The target is a DUF3310 domain-containing protein from Pseudomonadota.

Target sequence: MTDDYDPIERPRHYCHRGGIEPFEFIQSNGLGFAAGNVIKYIIRYEEKGGVVDLEKARWYLDRLIDEEISG

Starting nanobody, numbered sequentially along the chain: QVQLQESGGGLVQAGGSLRLSCAASGNISRIDPMGWYRQAPGKERELVASINVFGDTDYADSVKGRFTISRDNAKNTVYLQMNSLKPEDTAVYYCAALDVLLSRFDPNLGGDYDYWGQGTQVTVSS

Modelled complex:
Amino acid sequence: MTDDYDPIERPRHYCHRGGIEPFEFIQSNGLGFAAGNVIKYIIRYEEKGGVVDLEKARWYLDRLIDEEISG
Amino acid sequence: QVQLQESGGGLVQAGGSLRLSCAASGNISRIDPMGWYRQAPGKERELVASINVFGDTDYADSVKGRFTISRDNAKNTVYLQMNSLKPEDTAVYYCAALDVLLSRFDPNLGGDYDYWGQGTQVTVSS
């Protein structure tokens, strides 16, 4: 298998090779604002914000958890 | 429910400054981001600035370098410092906030925020 180099697809390392753009995944599954941001920051953190992005994802996840507990 | 109360509007001469405040109350634990929109007579409402609980900000191109949004988490209050005001900044300014559990994901801020204040008039005279 010689598919480990493709200059057009370099940025796809944020997902599986040939994977769906994060925004498209979030919208196609109809995710709400909080869940979408969890996924956005989980996908992003290794390339951009590191632990700060993980803390952002946690904040949105905590909102979802709190709603499930109260409901 | 969430209530948003603006203050700080008024009349100011061109080149002057104003500071708007927006205090949020009620069920605010899931509100993010907050921001300011403005609407001049005969024009569509436009985003001026937004800020989230993490301190990330966004500004309309027309106000970059002149306006600064900030927040005081302890008071659940967002501020808009408006410097170097121009007559074209004249508008009603609305505080707005998004409910992260009610709104759909939209990375382009194209959707409306869920809660809105009554608006405060800013008038900049030449």
């Amino acid at each position: 298998m010689t598919d480990d180099y493709d200059p057009i697809e370099r940025p796809r390392h944020y997902c599986h090779r040939g994977g769906i753009e994060p925004f498209e995944f979030i919208q196609s599954n109809g995710l709400g604002f909080a869940a979408g941001n969890v996924i956005k920051y989980i996908i992003r953190y290794e390339e951009k914000g590191g632990v700060v992005d993980l803390e952002k994802a946690r904040w949105y996840l905590d909102r979802l958890i709190d709603e499930e507990i109260s409901g | 429910q969430v209530q948003l109360q603006e203050s700080g509007g008024g009349l100011v001469q061109a080149g002057g400054s104003l500071r708007l405040s927006c205090a949020a109350s009620g069920n605010i634990s899931r509100i993010d981001p907050m921001g300011w929109y403005r609407q001049a007579p005969g024009k569509e409402r436009e985003l001026v600035a937004s800020i989230n609980v993490f301190g990330d900000t966004d500004y309309a191109d027309s106000v970059k370098g002149r306006f600064t949004i900030s927040r005081d988490n302890a008071k659940n209050t967002v501020y808009l410092q408006m410097n170097s005001l121009k007559p074209e900044d004249t508008a009603v300014y609305y505080c707005a906030a998004l409910d992260v559990l009610l709104s759909r994901f939209d990375p382009n801020l194209g959707g409306d925020y869920d809660y809105w204040g009554q608006g405060t008039q800013v008038t900049v005279s030449s």

All structures and binding outcomes here are computed predictions, and none comes from an experiment.

## Positions 98 and 100

Do L98->I and V100->D cost us any binding? Yes, predicted binding falls sharply. In CDR3, L98 touches the target's F33, while V100 nestles among its F33, A34, W59 and R63 and forms a backbone hydrogen bond with A34. The mutant has no reliable pose, possibly because aspartate brings a charge into this largely greasy pocket.

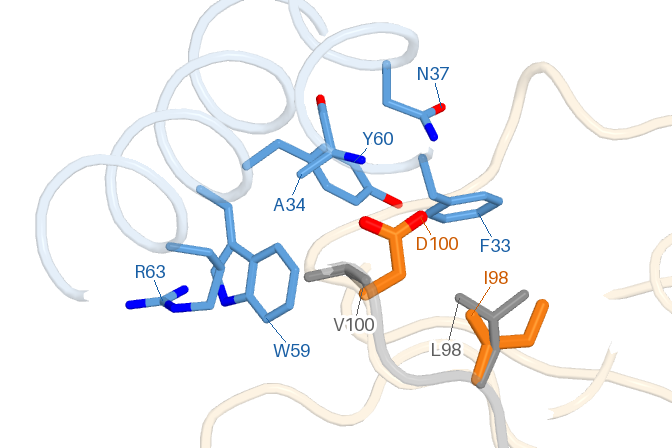
L98->I and V100->D, overlaid on the parent's pose near target F33, A34, W59 and R63, with old side chains gray, new ones orange and target residues blue. Throughout, dashed lines are the polar contacts of just the one model drawn; the text counts only contacts that most of the models share.

## Positions 30 and 32

How do R30->N and D32->F affect affinity? Predicted affinity decreases. In CDR1, R30 forms a salt bridge with the target's E67, whereas the shorter, neutral asparagine only grazes target R63. D32 rests against target W59, but phenylalanine finds no lasting contact. Either loss could matter.

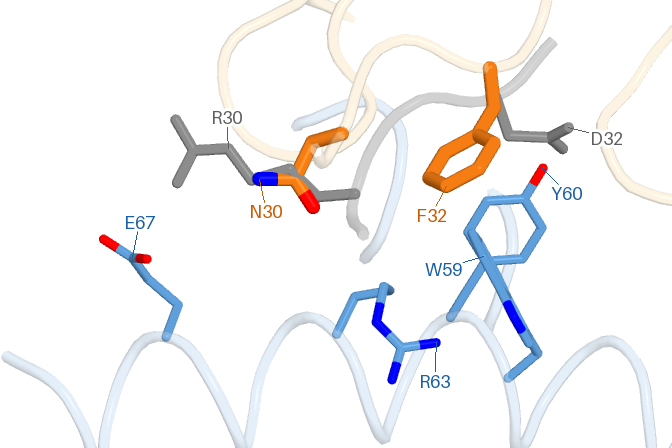
R30->N and D32->F near target W59, R63 and E67.

## Positions 54 and 107

Does the mutant with F54->I and P107->F bind less well than the parent sequence? Yes, far less well in the prediction, with no dependable pose. F54 in CDR2 lies against the target's K56, W59 and Y60, and P107 in CDR3 meets its F23. Losing a flat ring or a rigid proline could each unsettle the fit.

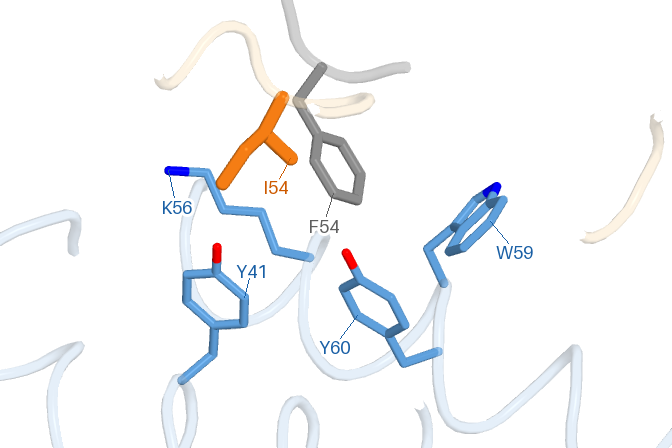
F54->I beside target K56, W59 and Y60.

## Positions 100 and 104

Is there a price for V100->W and R104->Y? Yes, a large loss of predicted binding, and the binder cannot be placed with confidence. Tryptophan may be too bulky for valine's pocket. Tyrosine, meanwhile, replaces an arginine that hydrogen-bonds to the backbone of the target's G30.

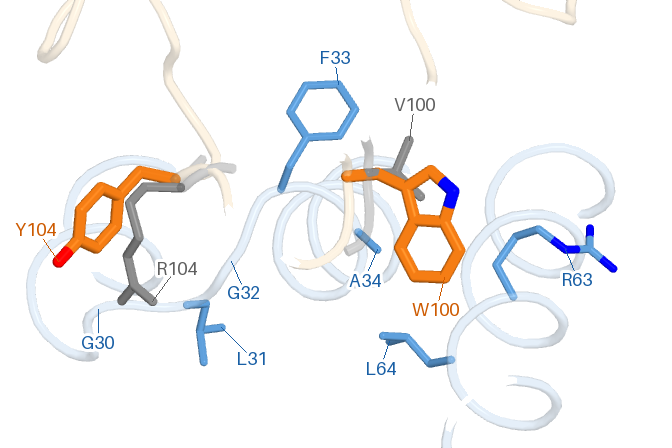
V100->W and R104->Y near target G30, F33, A34 and R63.

## Positions 98 and 101

What do L98->I and L101->I do to affinity? Predicted affinity increases, and this mutant becomes the parent sequence. Like the leucines, I98 touches the target's F33 and I101 lies along its R63, L64 and E67, so the contacts don't explain the gain. Since I98 is tolerated here, V100->D looks the likelier cause of the first mutant's loss.

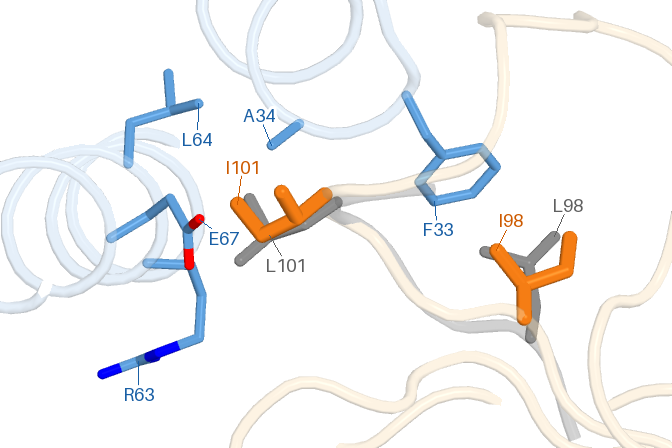
L98->I and L101->I with target F33, R63, L64 and E67.

## Positions 33 and 56

Do P33->I and D56->E leave us with a weaker binder than the parent sequence? No, it is predicted to bind better, and we keep both. Binder residue 33 in CDR1 still touches the target's F33, and the longer E56 in CDR2 preserves the salt bridge to target K56. The binder's D32 now also reaches target F33 and Y60, and V100 reaches Y60, suggesting a snugger fit.

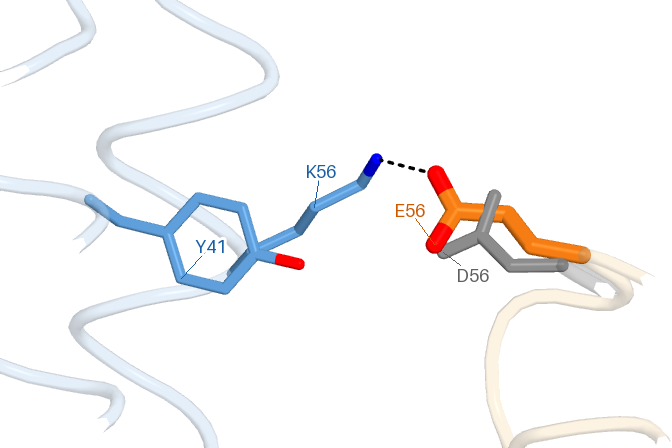
D56->E beside target Y41 and K56.

## Positions 104 and 105

Do R104->T and F105->T cost any binding? Yes, predicted binding drops. The F105 ring in CDR3 fills a patch made of the target's F23, I26, F33, G36 and N37, while threonine only brushes F33. T104 loses arginine's hydrogen bonds to the backbone of target G30 and L31. The binder's L109 picks up target F23, apparently too little to compensate.

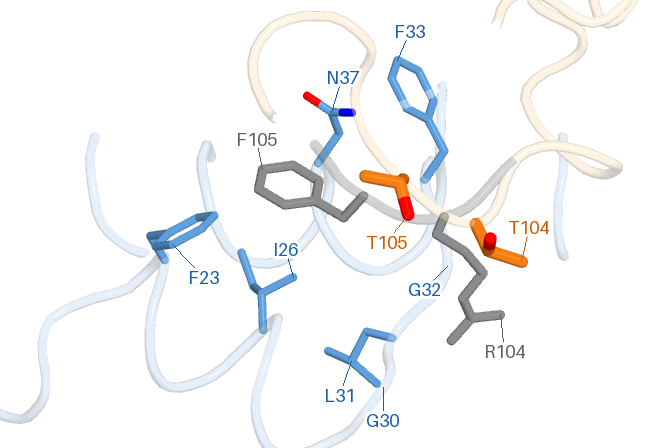
R104->T and F105->T near target F23, I26, G30, L31 and F33.

## Positions 29 and 58

What effect do S29->K and D58->P have on affinity? None is discernible in the prediction, so the parent sequence stays. Serine and lysine alike only skim the target's W59 and R63 from CDR1, and position 58 in CDR2 makes no steady contact either way.

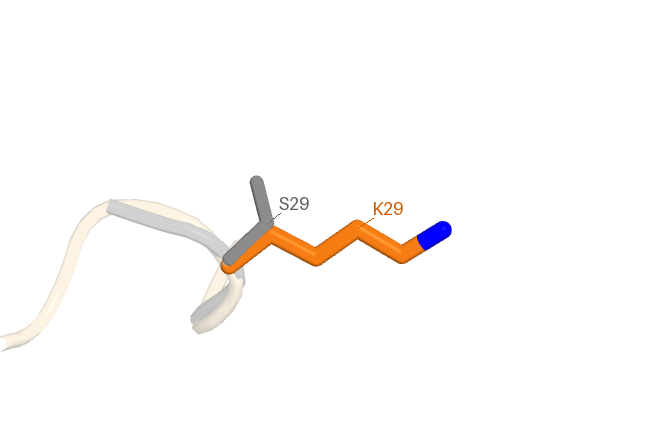
S29->K, with no target residue close enough to draw.

## Positions 103 and 105

Does the mutant with S103->G and F105->L bind less well? Yes, it is predicted to. Glycine keeps the backbone hydrogen bond to the target's F33 but loses serine's packing against it. Leucine covers much of phenylalanine's patch, yet misses target N37 and the backbone bond to L31. Both smaller residues plausibly loosen CDR3's grip.

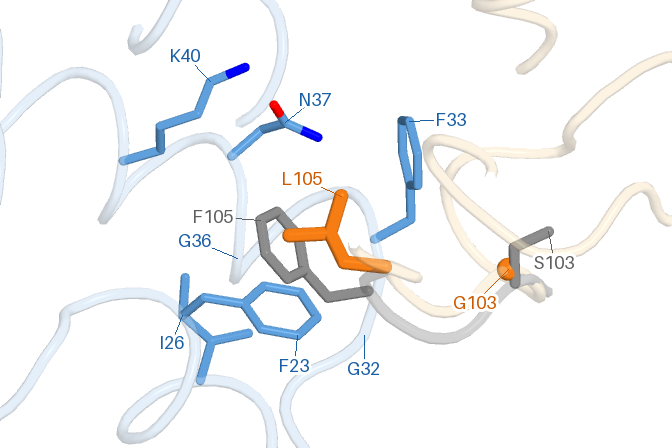
S103->G and F105->L near target F23, I26, F33 and N37.

## Positions 100 and 105

Do we give up binding with V100->I and F105->H? Yes, a great deal in the model. I100 keeps its backbone bond to the target's A34 but no longer packs against that residue. H105 scarcely reaches target F33 and leaves the rest of its patch, perhaps because this ring is too polar. The binder's D32 also slips off target W59.

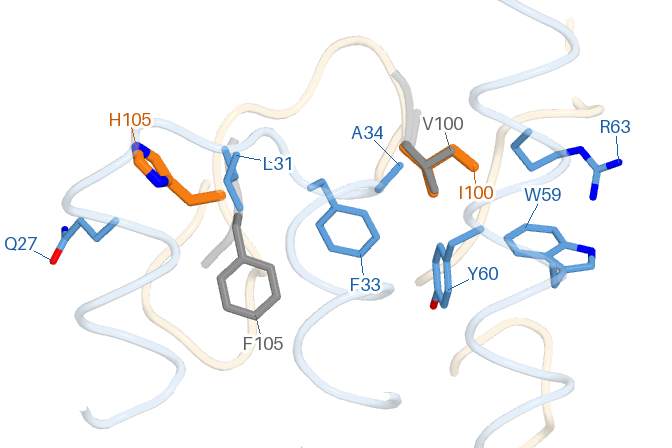
V100->I and F105->H near target F33, A34, W59 and Y60.

## Positions 101 and 105

How does affinity respond to I101->P and F105->V? Predicted affinity plunges, and no convincing pose emerges. Proline may distort CDR3 where isoleucine leans on the target's L64 and E67, and valine is probably too short to span phenylalanine's patch.

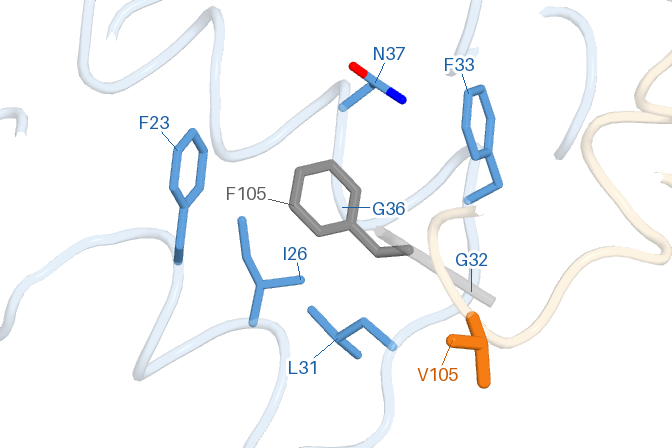
F105->V, overlaid on the parent's pose near target F23, I26, F33 and N37.

## Positions 54 and 103

Do F54->Y and S103->T make a poorer binder than the parent sequence? Yes, a much poorer one by prediction, without a trustworthy pose. Tyrosine adds a hydroxyl to the ring facing the target's K56, W59 and Y60, and threonine adds a methyl beside target F33. Such small additions may matter where the fit is tight.

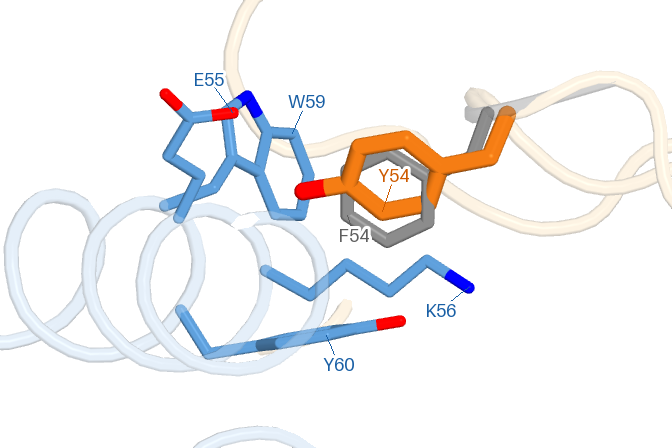
F54->Y beside target K56, W59 and Y60.

## Positions 98 and 114

Do I98->L and D114->N cost us anything? No, predicted binding improves, and this becomes the parent sequence. The restored leucine touches the target's F33 just as isoleucine does. Position 114 in CDR3 loses a negative charge but has no steady target contact before or after, so the contacts leave the gain unexplained.

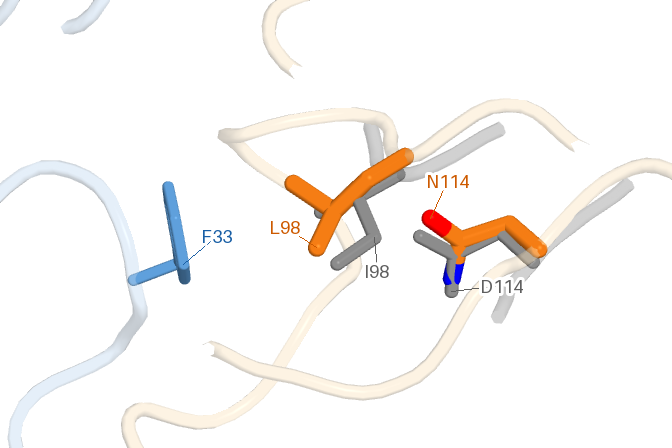
I98->L and D114->N, shown with target F33.

## Positions 54 and 101

What happens to affinity with F54->W and I101->Y? Predicted affinity decreases steeply. W54 keeps its neighbours and adds a hydrogen bond to the target's Y60, while Y101 bonds to the backbone of target R63 but leaves L64. The binder's R30 loses its salt bridge to target E67, and V100 stops packing against target A34 and Y60. The larger rings seem to displace existing contacts.

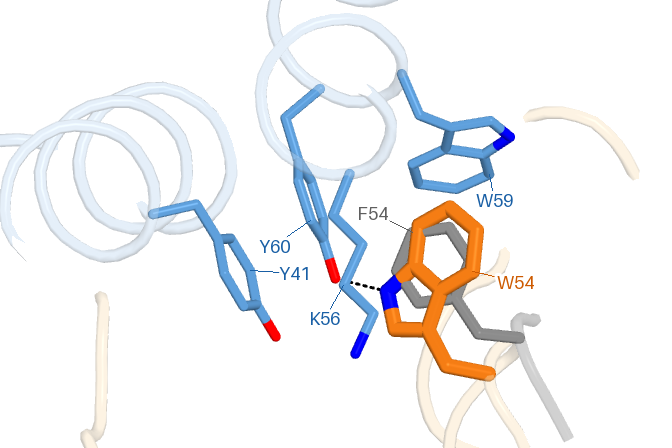
F54->W beside target K56, W59 and Y60.

## Positions 103 and 105

Is the mutant with S103->T and F105->L weaker than the parent sequence? Yes, predicted binding is weaker. T103 keeps serine's packing and backbone bond with the target's F33, but L105 holds only F33 from the whole phenylalanine patch. That points toward the leucine, though neither mutation is tested alone.

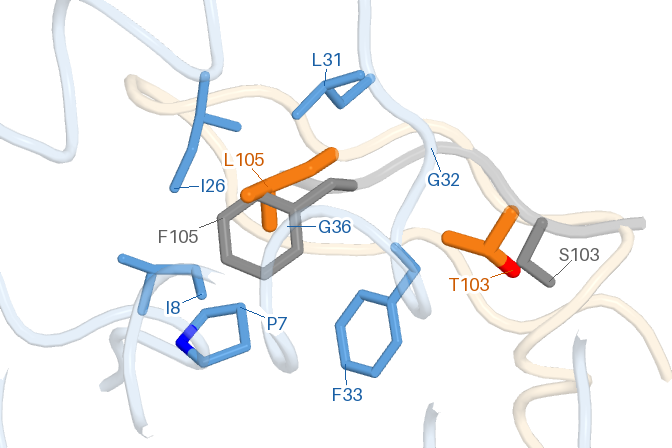
S103->T and F105->L near target I26, F33 and G36.

## Positions 29 and 106

Is any binding lost with S29->H and D106->R? No, predicted binding holds about level, and the parent sequence stays. Histidine gains hydrogen bonds to the target's R63 and D66, while CDR3 position 106 only grazes target Q27 with either charge. Bonds at an exposed edge may offer little over bonds to water.

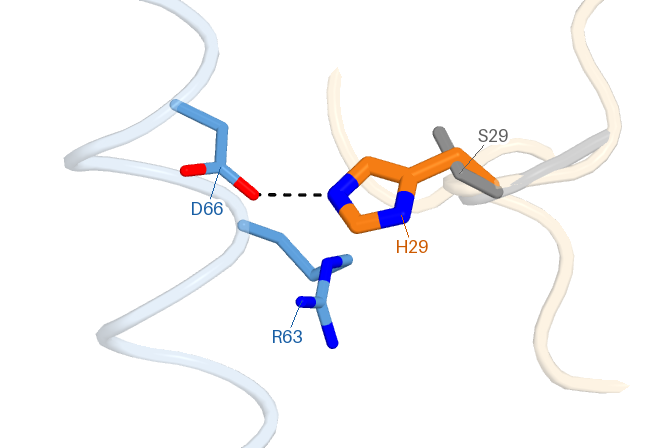
S29->H with target R63 and D66.

## Positions 33 and 107

How do I33->P and P107->G change affinity? Predicted affinity decreases. The restored proline touches the target's F33, but the binder's D32 loses the contacts with target F33 and Y60 that arrived alongside I33. Flexible G107 gives up proline's contact with target Q27. New bonds from the binder's E56 to target Y41 and R44 apparently fail to offset this.

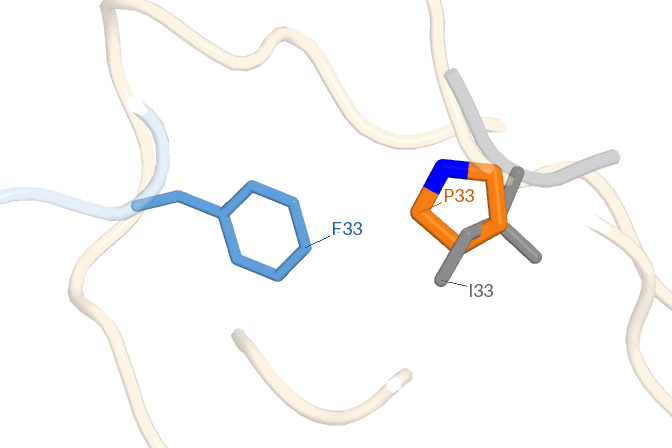
I33->P beside target F33.

## Positions 100 and 105

Do V100->T and F105->L bind the target less well than the parent residues? Yes, according to the prediction. Threonine resembles valine in shape but is more polar, and it loses packing against the target's A34 and Y60 while keeping the backbone bond. L105 retains only target F23, again covering less than the ring does.

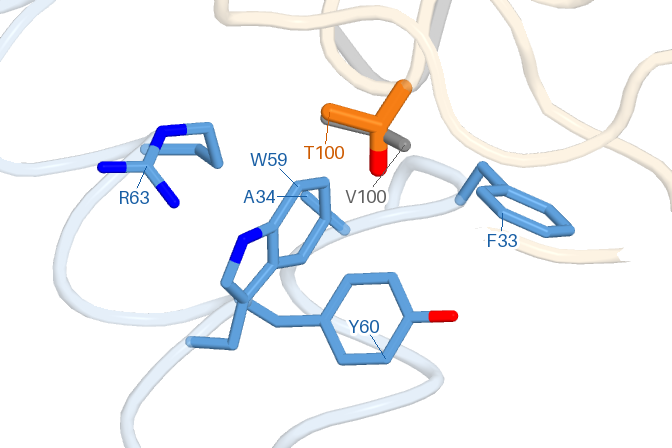
V100->T among target F33, A34, W59, Y60 and R63.

## Positions 98 and 105

Do L98->K and F105->M cost any binding? Yes, the predicted loss is large. K98 still touches the target's F33, and M105 keeps its patch except for target N37, so the contacts hardly explain so large a drop. A charge beside a hydrophobic ring and a floppy replacement for phenylalanine could both contribute.

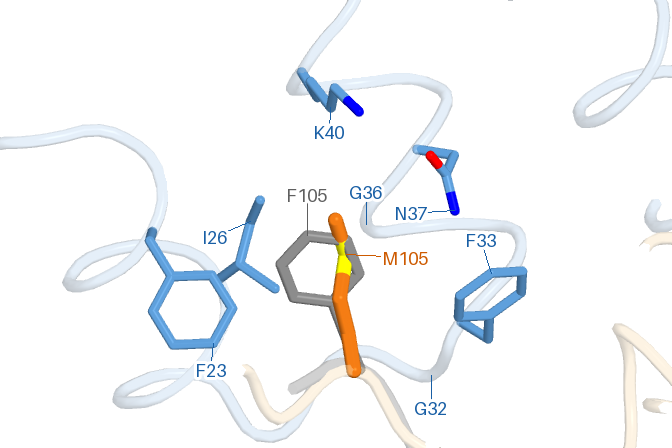
F105->M near target F23, I26, F33 and N37.

## What this target wants

The best design carries P33->I, D56->E, L101->I and D114->N. It is predicted to bind far better than the starting nanobody, with moderate confidence in the modelled interface.

Final sequence: QVQLQESGGGLVQAGGSLRLSCAASGNISRIDIMGWYRQAPGKERELVASINVFGETDYADSVKGRFTISRDNAKNTVYLQMNSLKPEDTAVYYCAALDVILSRFDPNLGGDYNYWGQGTQVTVSS

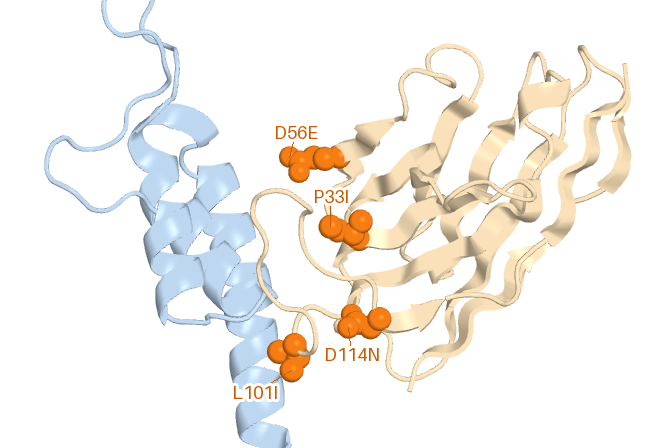
The final complex, with the target pale blue, the binder pale orange and side chains that differ from the start as orange spheres.

The predictions favor a close hydrophobic fit around the target's F33, W59 and Y60. On the binder, that means a small nonpolar valine at 100, phenylalanine at 105 for the target's F23 and I26 patch, and phenylalanine at 54 against its K56, W59 and Y60. Every mutant altering these positions fares worse, although each carries a second mutation. Aliphatic side chains suit binder positions 98 and 101, with S103 hydrogen-bonding to the target's backbone and P107 probably steadying the loop.

Around that core, the predictions favor a positive residue at 30 for the target's E67, an acid at 56 for its K56, and D32 with I33 beside it. Binder positions 29, 58 and 106 appear tolerant. The changes to avoid are charge or polarity in the hydrophobic core, extra bulk at 54, 100 or 101, and smaller side chains at 105, even when a new hydrogen bond comes with the change.